# A nanobody interface on the FAD assembly factor SdhE

The nanobody covered a loop and the following helix near the C-terminus of SdhE, an FAD assembly factor from Alphaproteobacteria. This surface mixed exposed hydrophobic side chains with polar and charged groups. All structures and binding effects described here were computed rather than measured, and remain predictions however plausible they seem.

Target sequence: MKNNNYKQKLIKKLKYRSIYSGSKESDFILSNFAKKNLNNLSISELESYEKFLTLGDVNIWNWVSKNETTPFFEDQNYVKFILLMRNN

Starting nanobody: QVQLVESGGGLVRPGGSLRLSCAASGSTFNIAVTGWYRQAPGKQRELVARIFSGGATYYADSVKGRFTISRDNAKNAVYLQMNSLKPEDTAVYYCNALQLTNTVLDYWGQGTQVTVSS

Co-folded model of the target and the binder:
């Protein structure tokens, strides 16, 4: 069973990954999202965010900055993350 | 709160057409994404089509060229035009909406049955 200690370690890791994502543009988007949202995500949503970050900072920047261009995502959390990032 | 009500399901022969409707009511501001999902007996629910408030549409490969999602903003309604229906399209079809506030709220309708059978 995953516990609060696991969740807090995951949040710390993902905040760090969000700040050091690889480009100035993606760093801004991802760090802002992480600051506003990661503490409020469930463990399942945090694990989805971890996988989302592996899709690459260039791809993420393009999806967030281009309102109508995303691939077909089976994980609806990815759509939710992009929507929240676009709203910021 | 948003309520979603699907309609337009039914029994149709292979090659036939149906048009599903999803009417949204309640506090419907900032609905950013509406989509159609389906679930056949014994299978996991799968995404069929999605439309963003800006007009972009996305389709599962199994329905491309046969299904069209569209939106009528005046009626707060989203439609799924289903042409060239096949037995494998038989499922309960669910409407889903994502409402953007300071978070994302997720709403589901009760579903409408589509049966494609000779």
């Amino acid at each position: 069973m995953k516990n609060n200690n696991y969740k807090q370690k995951l949040i710390k890791k993902l905040k760090y990954r969000s700040i050091y994502s690889g480009s100035k543009e993606s760093d801004f988007i991802l760090s802002n999202f992480a600051k506003k949202n990661l503490n409020n995500l469930s463990i399942s949503e945090l694990e989805s965010y971890e996988k989302f970050l592996t899709l690459g900072d260039v791809n993420i920047w393009n999806w967030v900055s281009k309102n109508e261009t995303t691939p077909f995502f089976e994980d609806q959390n990815y759509v939710k993350f992009i929507l929240l990032m676009r709203n910021n | 709160q948003v309520q979603l009500v699907e309609s337009g399901g039914g029994l149709v022969r292979p090659g036939g057409s149906l048009r599903l409707s999803c009417a949204a009511s309640g506090s419907t501001f900032n609905i950013a994404v509406t989509g159609w999902y389906r679930q056949a007996p014994g299978k996991q629910r799968e995404l069929v089509a999605r439309i963003f408030s800006g007009g972009a549409t996305y389709y599962a490969d199994s329905v491309k060229g046969r299904f069209t999602i569209s939106r009528d903003n005046a009626k707060n309604a989203v439609y799924l035009q289903m042409n060239s229906l096949k037995p494998e399209d038989t499922a309960v079809y669910y409407c889903n909406a994502l409402q953007l506030t300071n978070t994302v709220l997720d709403y589901w309708g009760q579903g409408t049955q589509v049966t494609v059978s000779s």

On the target's loop, the binder's Y58 hydrogen-bonded to T70, and its L47 lay against F72. On the helix, target Q76 formed hydrogen bonds with binder Y37, R50, N96 and D106. The binder's A32, V33, F52, L98, L100 and V104 together covered the target's V79, K80, L83, L84 and N87. Each mutant was built from, and compared with, the best design so far, termed the template.

## The salt bridge and the edge of CDR2

The first mutant combined A56→Q in CDR2 with D106→E in CDR3, and predicted affinity increased. A56 had made no steady contact, whereas Q56 grazed target T69. E106 kept the aspartate's hydrogen bond to target Q76, along with its packing and salt bridge with target K80. The longer acid may have reached the lysine more comfortably, but the contacts changed little and neither edit could be credited alone. Both entered the template.

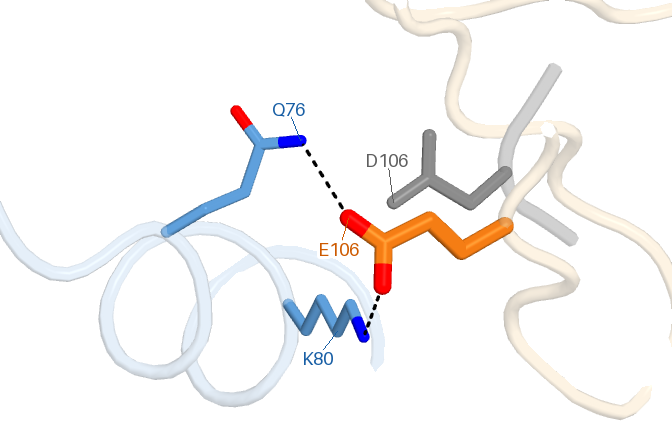
D106→E beside target Q76 and K80, with the old side chain in gray, the new one in orange and target residues in blue. These views use one predicted model apiece and draw its polar contacts as dashes; some don't hold up in repeat predictions, and the text doesn't count them.

## The helix face and its polar end

Pairing A32→V in CDR1 with V104→Y in CDR3 made the modelled interaction much weaker. A32 had rested on target L83, and V104 on target K80 and L84, but the mutant could not be placed reliably. Both edits added bulk against the helix, so either might have crowded it. Neither was kept.

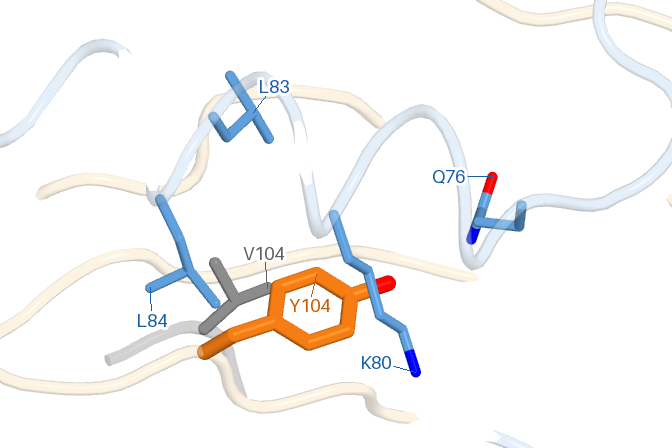
V104→Y superposed on the template's pose, with target Q76, K80, L83 and L84.

With R50→K in CDR2, predicted affinity decreased sharply. In the template, R50 hydrogen-bonded to target Q76 and the backbone of target F73, linking helix and loop. The mutant had no well-defined binding mode. Since lysine preserved the charge, the reach and hydrogen-bonding geometry of arginine's guanidinium group probably mattered, and R50 stayed.

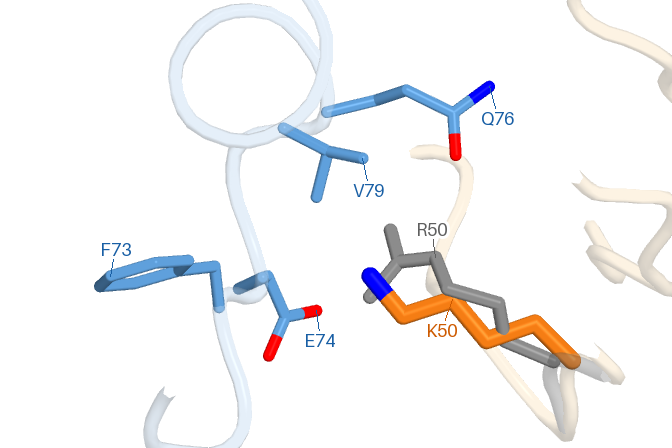
R50→K overlaid on the template's pose, near target F73, E74, Q76 and V79.

The CDR3 edits L98→M and V104→R together weakened the modelled interaction greatly and were discarded. L98 had sat among target Q76, K80 and L83, with V104 alongside, and no dependable arrangement replaced these contacts. Arginine may have been repelled by target K80, or flexible methionine may have fitted less well than leucine, but the effects were not separated.

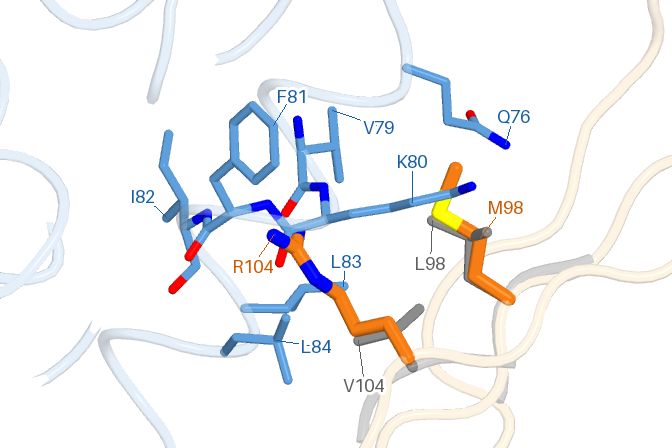
L98→M and V104→R superposed on the template's pose, with target Q76 and V79 through L84.

L100→W, also in CDR3, caused a large decrease in predicted affinity. The leucine had lain against target N87 at the far end of the helix, whereas the mutant's position was uncertain. The rigid indole may have been too large for this site, and the template kept leucine.

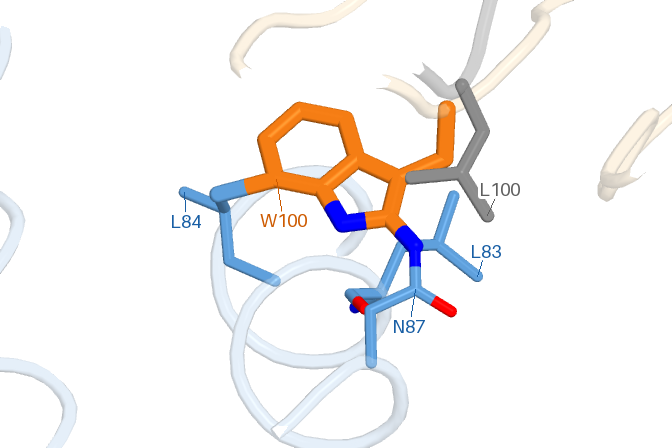
L100→W beside target L83, L84 and N87.

When the same position took L100→Y, the modelled interaction again became far weaker. No reliable complex emerged to show what became of the contact with target N87. Taken with tryptophan, this suggested that a branched aliphatic side chain suited the site better than an aromatic ring. The edit was dropped.

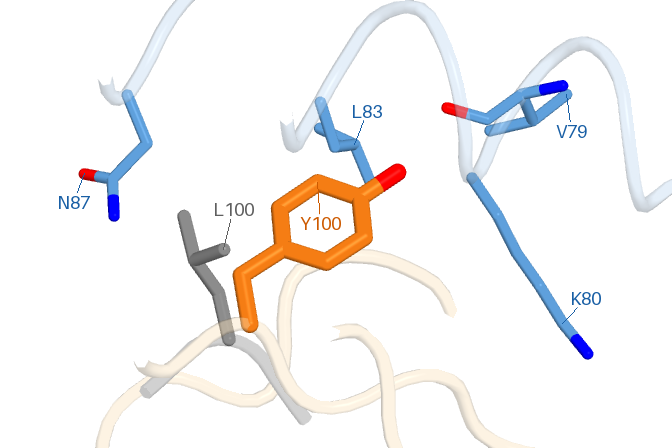
L100→Y overlaid on the template's pose, with target V79, K80, L83 and N87.

A mutant carrying R50→Y in CDR2 and N96→Y in CDR3 showed a steep decrease in predicted affinity. Both original residues had hydrogen-bonded to target Q76, and the mutant found no convincing placement. Tyrosine can also form hydrogen bonds, but its ring would probably have displaced the polar group and crowded the glutamine. The loss could not be apportioned, and both edits were set aside.

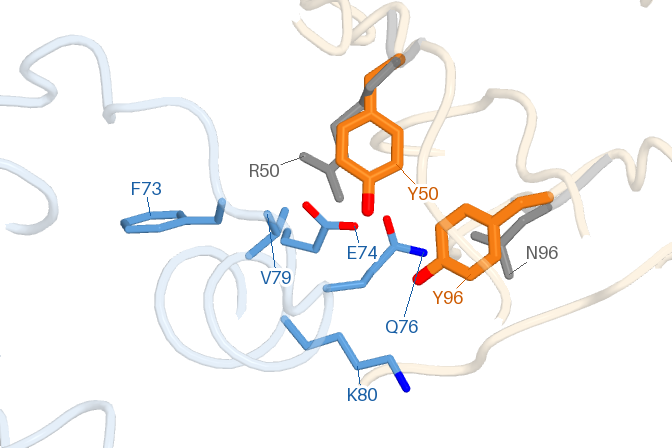
R50→Y and N96→Y superposed on the template's pose, around target F73, E74, Q76, V79 and K80.

Y59→D in CDR2, together with V104→I in CDR3, left the modelled interaction much weaker. Y59 had only brushed target F72, while V104 had covered target K80 and L84. The mutant's contacts could not be assigned with confidence, so either the new charge or the added bulk might have been responsible. The template was unchanged.

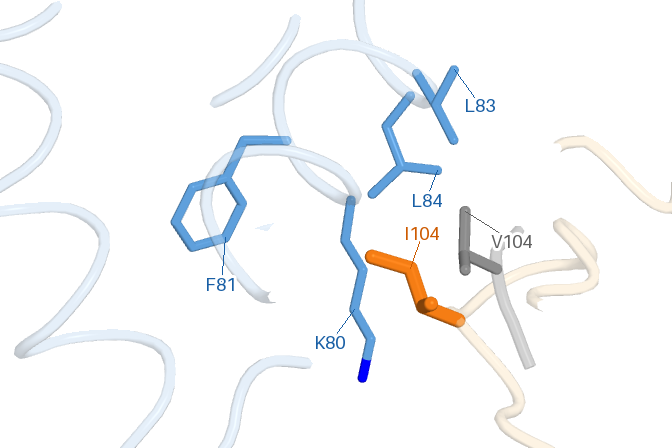
V104→I with target K80, F81, L83 and L84.

V104→I alone also decreased predicted affinity greatly, showing that Y59→D was not needed for such a loss. Valine's packing against target K80 and L84 again gave way to an uncertain complex. Isoleucine is larger by just one methylene group, which suggested a tight steric limit, although the contacts did not establish one. Valine was retained.

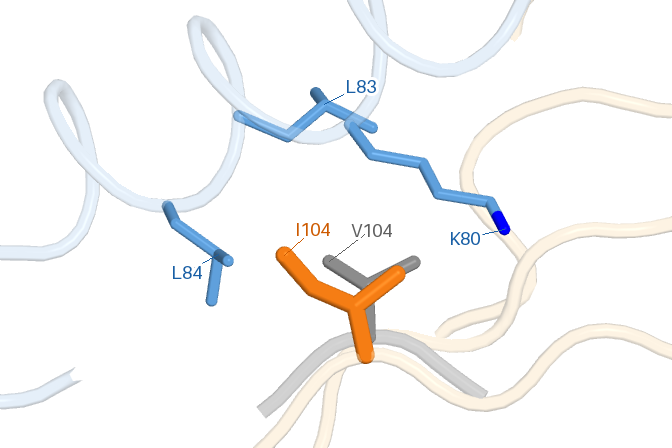
V104→I overlaid on the template's pose, beside target K80, L83 and L84.

After R50→L, the modelled interaction was far weaker. Leucine's side chain could not reproduce the hydrogen bonds to target Q76 and the F73 backbone, and no clear binding mode was found. As with lysine, the result pointed to a need for arginine's particular polar head, which remained in the template.

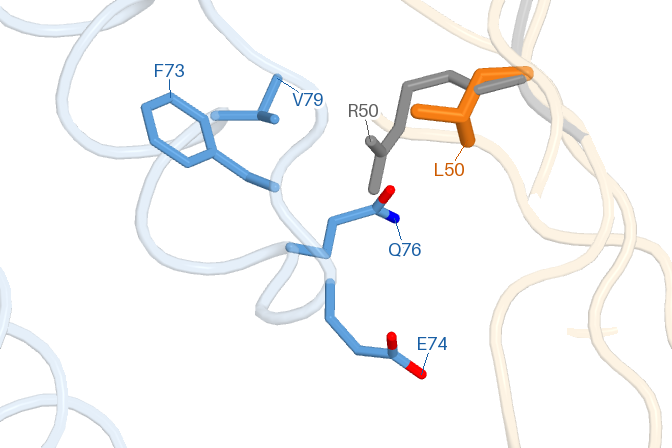
R50→L superposed on the template's pose, near target F73, E74, Q76 and V79.

## CDR2 and the target loop

Y58→G in CDR2 produced a large increase in predicted affinity. The tyrosine had hydrogen-bonded to the side chain and backbone of target T70 and leaned on target P71 and F72. Glycine scarcely reached F72, but elsewhere binder L100 gained contact with target L83. Removing the ring may have let the nanobody settle better against the helix, outweighing the lost hydrogen bonds. This mutant became the template.

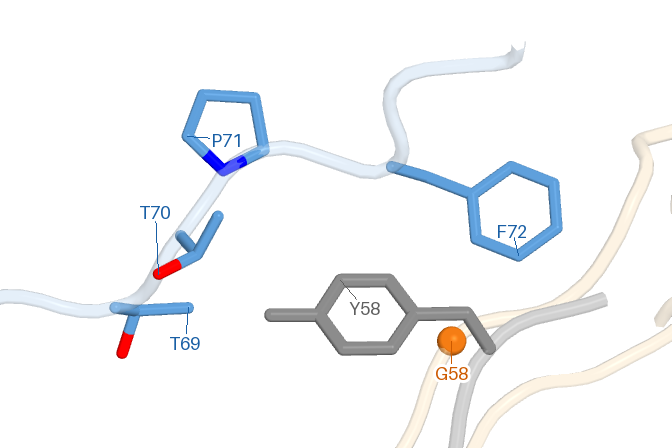
Y58→G beside target T69, T70, P71 and F72.

With T34→M in CDR1 and Q56→G in CDR2, predicted affinity was essentially unchanged. Neither residue at binder position 34 made steady contact with SdhE. Q56 had by now been resting on target T69, whereas glycine only skimmed target E68. That packing therefore seemed to contribute little, unless the edits offset each other. Neither was carried forward.

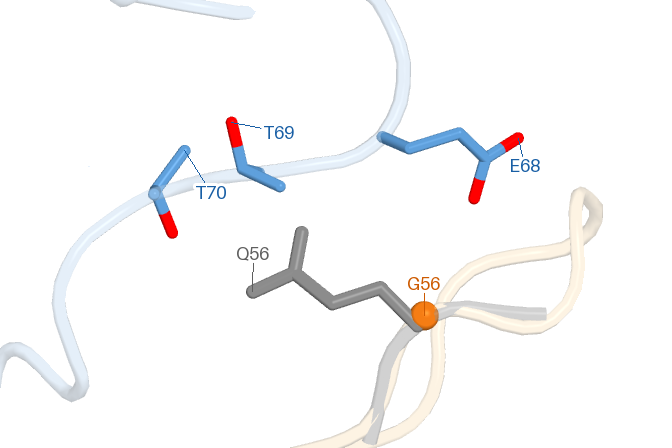
Q56→G with target E68, T69 and T70.

## The hydrophobic patch and its borders

L100→W, repeated on the template containing G58, made the modelled interaction much weaker. Leucine had contacted target L83 and N87, whereas tryptophan lay against L84 and N87. The backbone hydrogen bond from binder T101 to target N87 disappeared, as did the packing of binder V104 on target K80. The indole thus appeared to disturb neighbouring parts of CDR3, in keeping with the earlier aromatic edits here, and L100 was kept.

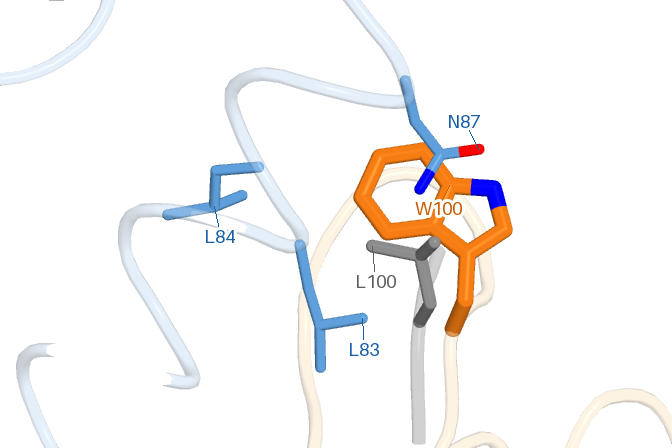
L100→W among target L83, L84 and N87.

The CDR2 edit F52→W strengthened the modelled interaction. Tryptophan preserved phenylalanine's contacts with target T70 and V79 and extended to L83. Binder V33 also gained packing against target V79, and binder R50 against target F72. The larger ring probably filled available space between loop and helix, burying more hydrophobic surface. W52 joined the template.

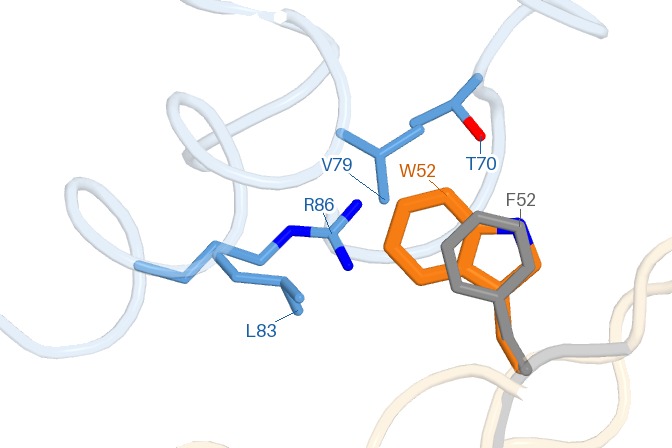
F52→W with target T70, V79, L83 and R86.

Combining Q56→R and Y59→F in CDR2 decreased predicted affinity sharply. In this template Q56 hydrogen-bonded to the backbone of target T70, while arginine instead lay against T69. F59, like the tyrosine, only grazed target F72. Binder V33 lost its contacts with target V79 and L83, and binder R50 its packing on F72. The local changes pointed toward position 56, though neither edit was isolated. Both were rejected.

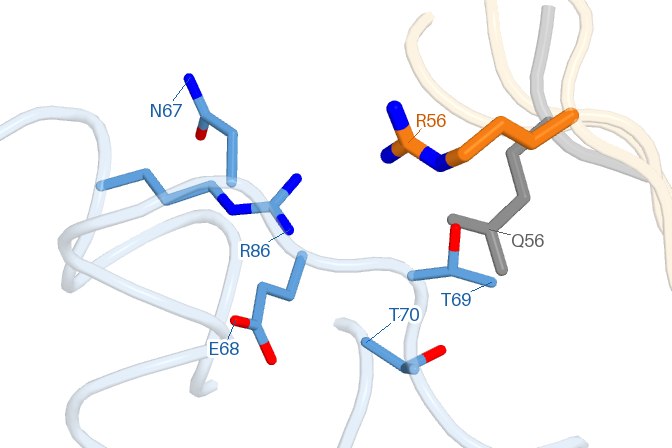
Q56→R near target N67, E68, T69, T70 and R86.

With L98→Q in CDR3, the modelled interaction became far weaker. L98 had been nestled among target Q76, V79, K80 and L83, and the mutant could not be positioned with any certainty. A polar amide was probably costly to bury in this largely nonpolar setting, so leucine stayed.

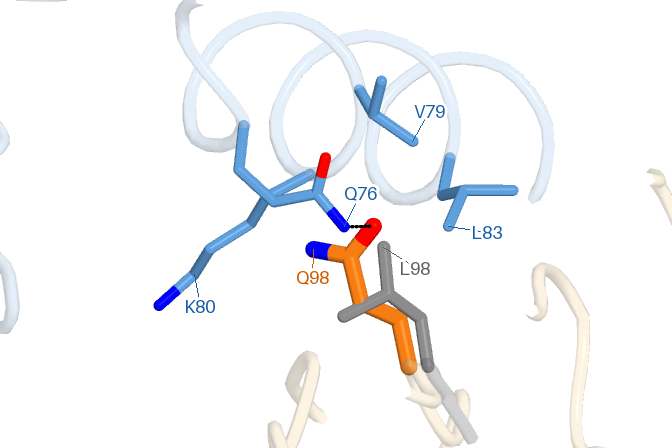
L98→Q with target Q76, V79, K80 and L83.

## The interface as a whole

The best design carried A56→Q, D106→E, Y58→G and F52→W. Its interface was modelled with confidence, and its predicted affinity was far higher than that of the starting nanobody.

Final nanobody: QVQLVESGGGLVRPGGSLRLSCAASGSTFNIAVTGWYRQAPGKQRELVARIWSGGQTGYADSVKGRFTISRDNAKNAVYLQMNSLKPEDTAVYYCNALQLTNTVLEYWGQGTQVTVSS

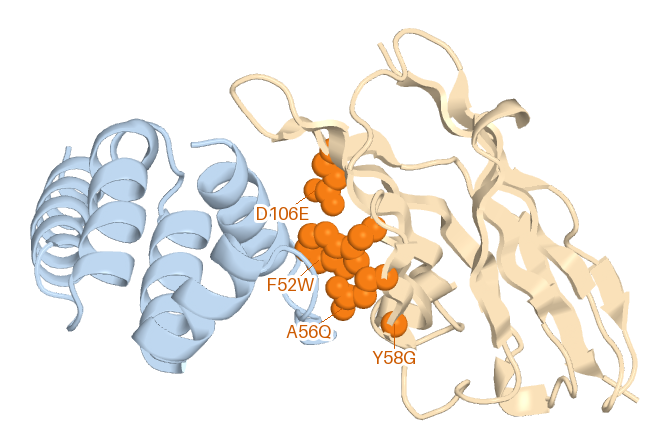
The final complex, with SdhE in pale blue, the nanobody in pale orange and side chains that differ from the start as orange spheres.

The predictions favored a binder that covered the target's helix with closely fitted nonpolar side chains: leucine at 98 and 100 and valine at 104, supported by A32 and V33, with tryptophan at 52 spanning loop and helix. They also favored polar partners for target Q76, supplied by Y37, N96 and the arginine at 50, and retained an acid at 106 opposite target K80. Beside the target's loop, the preferred design had glycine at 58, with L47 and Q56 maintaining contact.

The edits to avoid, on these predictions, were replacing R50, making position 98 polar, placing an aromatic ring at 100 and enlarging V104, as well as the pairing of R56 with F59. Size had to be judged site by site, since the modelled interface preferred more bulk at binder position 52, less at 58 and no more at 100 or 104.